Client: Which surface of the target does the binder cover?

Consultant: A mostly helical face of the terminase small subunit, where hydrophobic side chains lie among charged ones.

Client: The target sequence is: MSTFAVFGMTLDVAMAEARKTIKTTRPDPKRPGHKIELSVEDWLIKVTQKAEQIMGGVRLKQLSPLFDAPQYAEHFIELARKGSKCRDMRIKAKRALLDAQGEPLINPKTKAPKVGFTEWPPKEESKVAVAPAQRV

The starting nanobody is: QLQLVESGGGLVQPGGSLRLSCEASGFTGIIILVGWYRQAPGKQRELVAVIAFDGYLYYADSVKGRFTISRDNAKNTVYLQMNSLRPEDTAIYYCAALTRKGGEYRRYWGKGTPVTVSS

Modelled complex:
């Protein structure tokens, strides 16, 4: 049984990350070792510039809760695109990880299946695992 | 060019409420934030509240808990709901927008709307 989540980057998420990174103060050039407060506007300019840098990068985050079907993740993407700029939106399936024999990988200490996010749809995994001439 | 038109100012008794509006028109870039500022006679203009395009909110300490900034994107309008008004809130209230177009940041100001809180 698989659950699904949306991964990607949106300008809203990038802005939130940038607000955590960009300080509200800067060094006072006239008084070494002292700091001055940025105005909210100057801080938000810096935050916006950082967010645009994040949007130009390649890093992704989980953007959605887990869904029981991929159609809900597809709908989440549609709504997200209406609300903000989006980059590299994709769906990943959270499912039991399998060994080369197709058996669930098991954590030997907890005896629980190992679970992780994999690409969805999975056709690229199928192509990597089996050469076309040897399929049957 | 971006035009900002404030409305909703007036005379109100202490403890009363007003809602200011700031309607934006004539812009094809991105409005990064909209801020409300106020200037009382003989004083410097001060920032009151900000709403950023992603919904980030800022309030000056003097208005926290009494004022609420909000936005209606369908109407291109930002509101300032002012509750529990005090005589010291008396000022001309200005709407300002910070914009980004073609890599350039510019600030635009409205003409202002007067608010008087008096008993």
């Amino acid at each position: 049984m698989s659950t699904f989540a949306v991964f990607g980057m949106t300008l809203d998420v990038a802005m939130a990350e940038a607000r955590k990174t960009i300080k509200t103060t800067r060094p006072d050039p006239k008084r070494p070792g002292h700091k001055i407060e940025l105005s909210v506007e100057d801080w938000l300019i810096k935050v916006t510039q950082k967010a645009e840098q994040i949007m130009g990068g390649v890093r992704l985050k989980q953007l959605s809760p887990l869904f029981d079907a991929p159609q809900y993740a597809e709908h989440f993407i549609e709504l997200a695109r209406k609300g903000s700029k989006c980059r590299d939106m994709r769906i990943k399936a959270k499912r039991a990880l399998l060994d080369a024999q197709g058996e669930p990988l098991i954590n030997p200490k907890t005896k629980a299946p190992k679970v992780g996010f994999t690409e969805w749809p999975p056709k690229e995994e199928s192509k990597v695992a089996v050469a076309p001439a040897q399929r049957v | 060019q971006l035009q900002l038109v404030e409305s909703g100012g007036g005379l109100v008794q202490p403890g009363g409420s007003l809602r200011l509006s700031c309607e934006a028109s004539g812009f094809t870039g991105i409005i990064i934030l909209v801020g409300w500022y106020r200037q009382a006679p003989g004083k410097q203009r001060e920032l009151v509240a900000v709403i950023a395009f992603d919904g980030y909110l800022y309030y000056a300490d003097s208005v926290k808990g009494r004022f609420t900034i909000s936005r209606d994107n369908a109407k291109n309008t930002v509101y300032l709901q002012m509750n529990s008004l005090r005589p010291e809130d008396t000022a001309i209230y200005y709407c300002a927008a910070l914009t980004r177009k073609g890599g350039e940041y510019r600030r635009y100001w409205g003409k202002g709307t007067p608010v008087t809180v008096s008993s």

How do they meet?

Consultant: Every structure and binding outcome here is a computer prediction, with nothing measured. Numbering runs sequentially along each chain rather than following an antibody scheme. The binder's CDR2 covers target L11, M15, R19, V40, W43 and L44, while CDR1 and CDR3 follow the helix from target E41 to E52.

Client: What does Y56H do in the binder's CDR2?

Consultant: It is predicted to diminish binding. Tyrosine rests against target R19, W43 and L44. The smaller, more polar histidine may cover them less well, though the variant has no reliable placement.

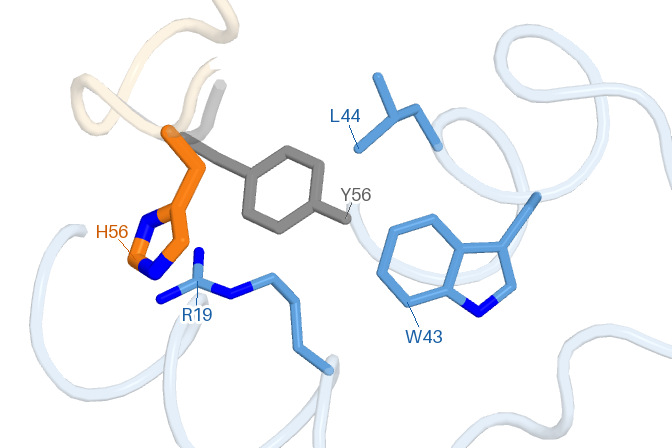
Y56H is shown with the old side chain gray, the new one orange and target R19, W43 and L44 blue. Each close-up shows one of several predicted models, with close polar atoms joined by dashes; the text follows the consensus of the predictions, so the two can differ.

Client: And Y56W?

Consultant: A predicted gain, making this the incumbent, the best design so far and the base for the next trial. Tryptophan keeps tyrosine's partners and also reaches target V40, so its broader ring probably fills this patch better.

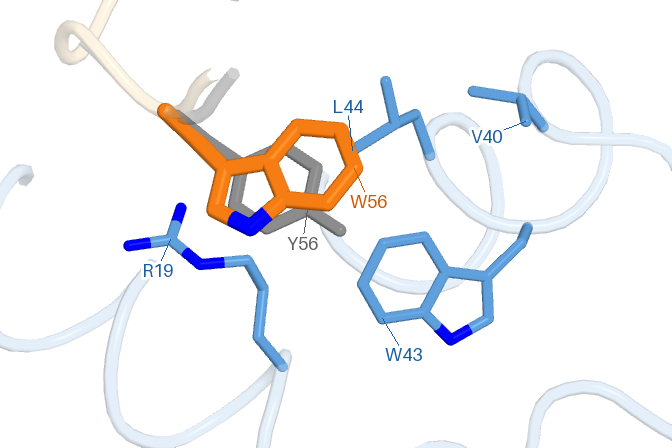
Y56W is shown with target R19, V40, W43 and L44.

Client: What about D54H, in the same loop?

Consultant: Predicted affinity is far lower. Aspartate lies against target M15 and forms a salt bridge with R19. The variant's pose is uncertain, but a mostly neutral histidine would forfeit that charge pairing.

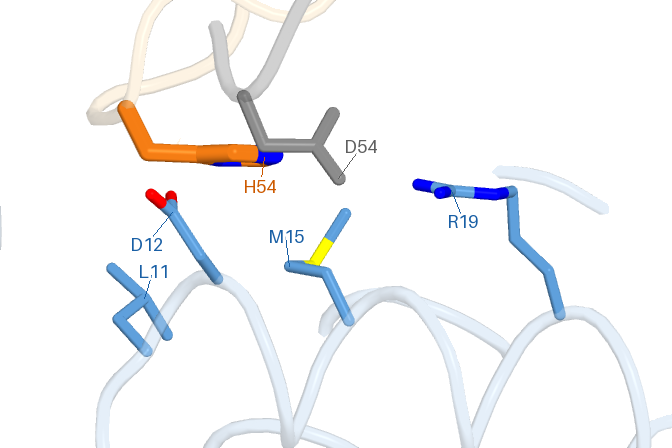
D54H is shown with target L11, D12, M15 and R19.

Client: How does Y105L fare in CDR3?

Consultant: It is expected to be a weaker binder than the incumbent. Tyrosine spans target I45 and Q49, whereas leucine meets only I45, suggesting that hydrophobicity cannot replace the ring's reach.

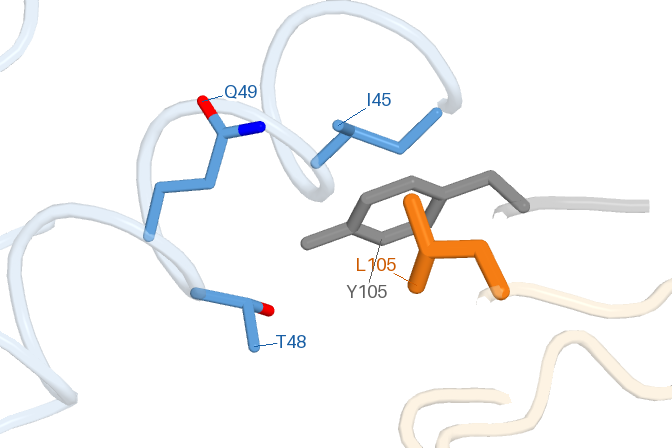
Y105L is shown with target I45, T48 and Q49.

Client: And Y105M with R107N?

Consultant: A large predicted loss, with no dependable pose. The ring over target I45 and Q49 goes, as does a positive charge near target E41, which binder R107 only grazes in the incumbent. Either substitution could be responsible.

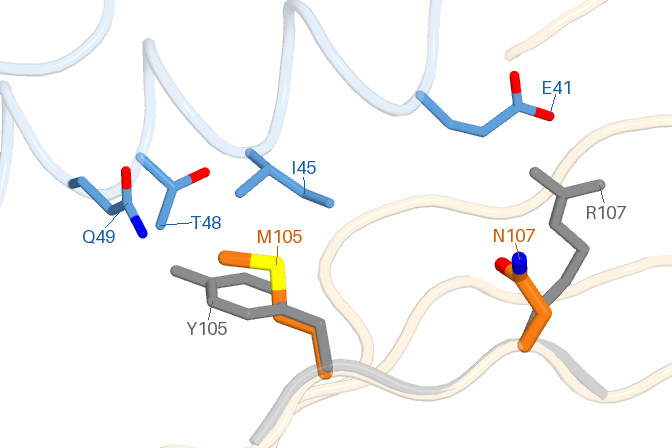
Y105M and R107N are overlaid on the earlier design's pose beside target E41, I45, T48 and Q49.

Client: What of D54I with R107D?

Consultant: That variant is predicted to bind far more weakly. Its geometry is unresolved, but isoleucine cannot make the salt bridge to target R19, and the new aspartate might repel target E41.

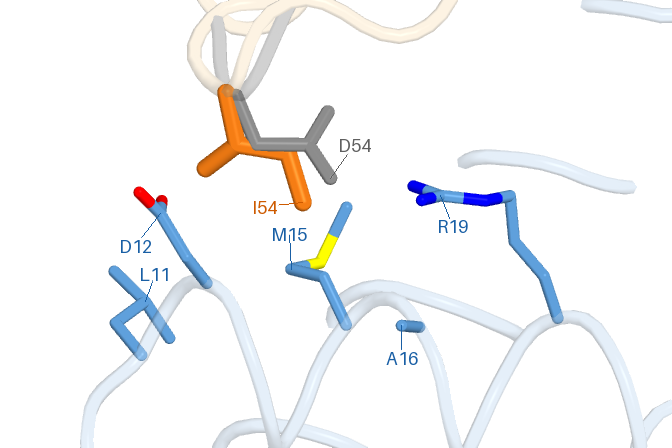
D54I is overlaid on the earlier design's pose near target M15, A16 and R19.

Client: Suppose F53W accompanies R107N?

Consultant: Predicted affinity is lower. In CDR2, phenylalanine touches target L11 and M15, but tryptophan keeps only L11, perhaps fitting awkwardly. Asparagine, like arginine, just brushes target E41. The trial cannot separate their effects.

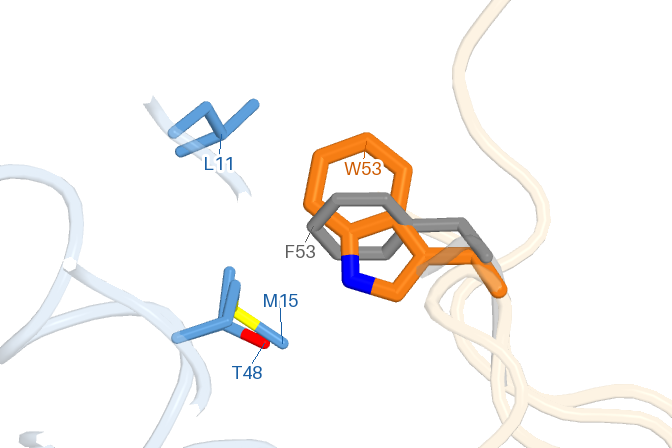
F53W is shown with target L11, M15 and T48.

Client: How about L33N in CDR1, with Y105T?

Consultant: Together they are predicted to diminish binding. Asparagine scarcely reaches target L44, where leucine sits, while threonine loses target Q49 and only skims I45. Reduced hydrophobic cover seems to outweigh new contacts from binder I30 to target L11 and binder F53 to target D12.

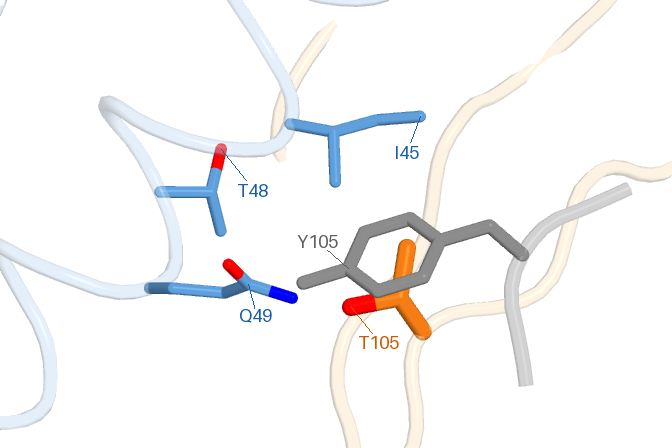
Y105T is shown with target I45, T48 and Q49.

Client: And L33I with F53G?

Consultant: A predicted loss. Isoleucine still meets target L44, but glycine gives up target L11 and M15 for a faint touch on D12. Binder L98 also leaves target I45. Removing the side chain at 53 is a plausible cause, though it is not isolated.

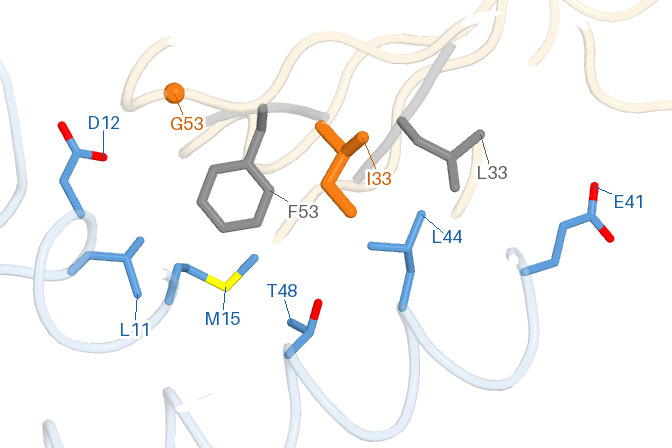
F53G and L33I are shown with target L11, D12, M15 and L44.

Client: What does Y105T do alone?

Consultant: It is predicted to bind more weakly. Threonine retains target I45 without Q49, and binder F53 slips off target M15. As with leucine, the side chain appears too short to span this stretch of helix.

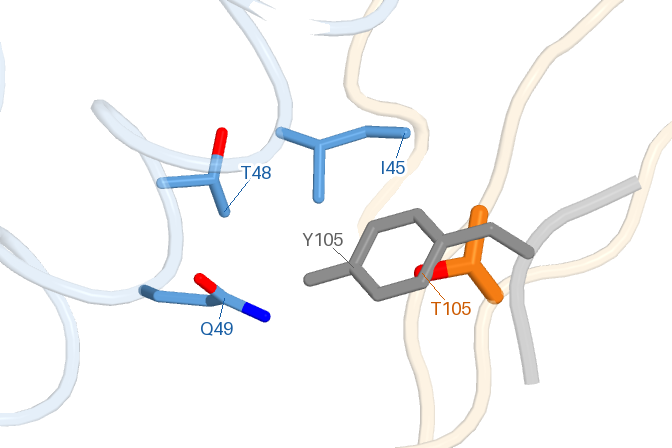
Y105T is shown beside target I45, T48 and Q49.

Client: What about R100Y with Y105R, both in CDR3?

Consultant: This is expected to be a much weaker binder, and it cannot be placed with confidence. Tyrosine cannot reproduce binder R100's salt bridge with target E52, and arginine at 105 would bring charge beside hydrophobic target I45.

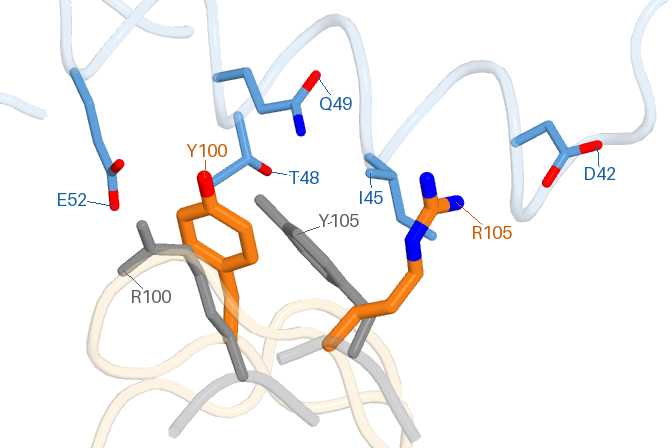
R100Y and Y105R are shown with target I45, Q49 and E52.

Client: And W56D with R107Y?

Consultant: Predicted affinity is much lower. No trustworthy structure emerges, but a small, charged aspartate seems a poor replacement for the ring covering target R19, V40, W43 and L44. Losing arginine near target E41 may contribute.

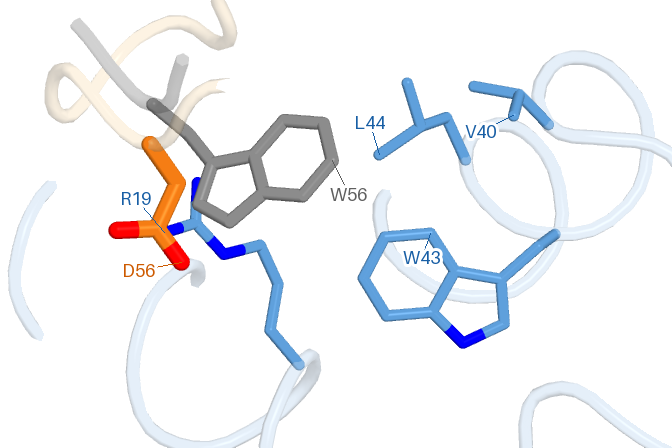
W56D is shown with target R19, V40, W43 and L44.

Client: How does F53M fare with R100Y?

Consultant: The predicted loss is large, and the pose again uncertain. A flexible chain replaces the ring on target L11 and M15, and target E52 loses its charged partner. Both trials containing R100Y fare badly, which implicates that salt bridge without isolating it.

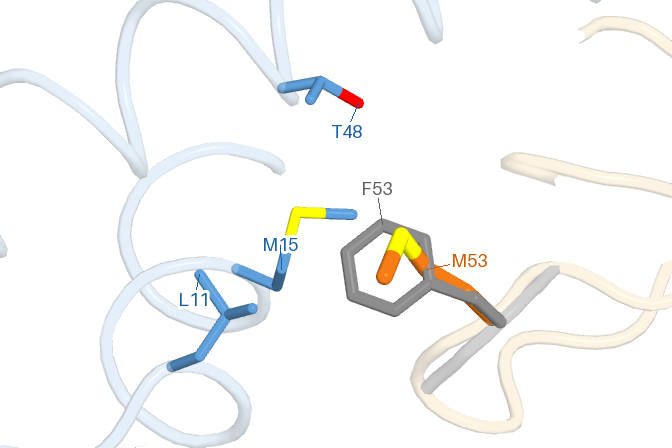
F53M is overlaid on the earlier design's pose beside target L11, M15 and T48.

Client: What happens with F53I and Y105F?

Consultant: They are predicted to boost binding, and both join W56 in the incumbent. Isoleucine keeps target M15 but releases L11. Phenylalanine holds target I45 and Q49 and adds T48. Shedding the hydroxyl may let the ring settle better, though the credit belongs to the pair.

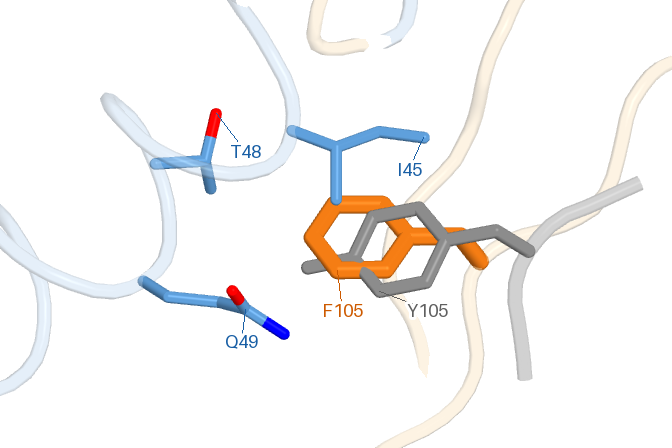
Y105F is shown with target I45, T48 and Q49.

Client: And I30L in CDR1, with L98V in CDR3?

Consultant: This variant is predicted to bind more tightly and becomes the incumbent. Binder position 30 moves from target L11 to the loop residue K85, while valine keeps target I45 and adds E41. Binder V50 and A52 now meet target V40 and L44, respectively, suggesting that the surfaces sit closer together.

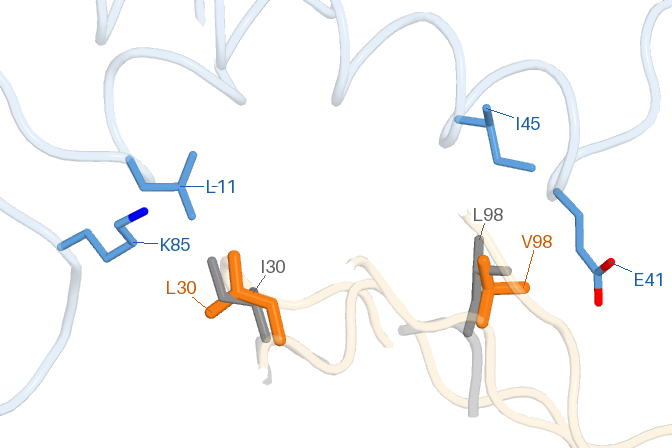
I30L and L98V are shown with target L11, E41, I45 and K85.

Client: What about L33Y with R107I?

Consultant: A predicted loss. Tyrosine keeps leucine's current partners, target E41 and L44. However, R107 forms a salt bridge to target E41 in this incumbent, and isoleucine makes no lasting contact. The contacts just gained by binder V50, A52 and V98 also vanish. Added bulk, lost charge or both could explain it.

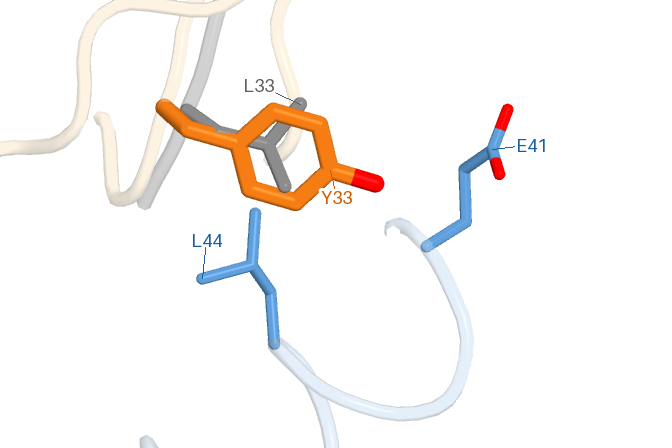
L33Y is shown with target E41 and L44.

Client: Which design comes out best overall?

Consultant: The one carrying I30L, F53I, Y56W, L98V and Y105F. Its modelled interface is confident, and it is predicted to bind far more tightly than the start.

Its sequence is: QLQLVESGGGLVQPGGSLRLSCEASGFTGLIILVGWYRQAPGKQRELVAVIAIDGWLYYADSVKGRFTISRDNAKNTVYLQMNSLRPEDTAIYYCAAVTRKGGEFRRYWGKGTPVTVSS

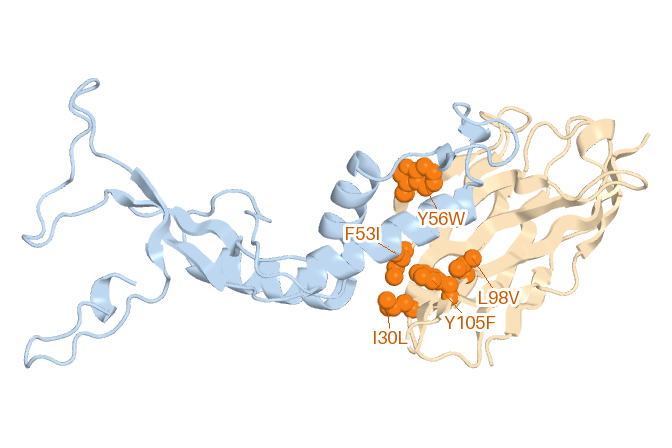
The final complex shows the target pale blue, the binder pale orange and the side chains that differ from the start as orange spheres.

Client: So what does this target want from a binder?

Consultant: The predictions favor aromatic rings on the helical face: tryptophan at binder 56 over target R19, V40, W43 and L44, and phenylalanine at 105 over target I45, T48 and Q49. They also favor complementary charges, with binder D54, R100 and R107 facing target R19, E52 and E41, respectively, although the evidence for the arginines comes only from paired substitutions.

Moderately sized aliphatic side chains appear to suit binder 30, 33, 53 and 98. Binder Y37 hydrogen-bonds to target E41, and binder L47 and Y58 cover target V40, but no trial varies them. The predictions argue against smaller side chains at 56, nonaromatic ones at 105 and broken salt bridges, and more tentatively against extremes of size at 53.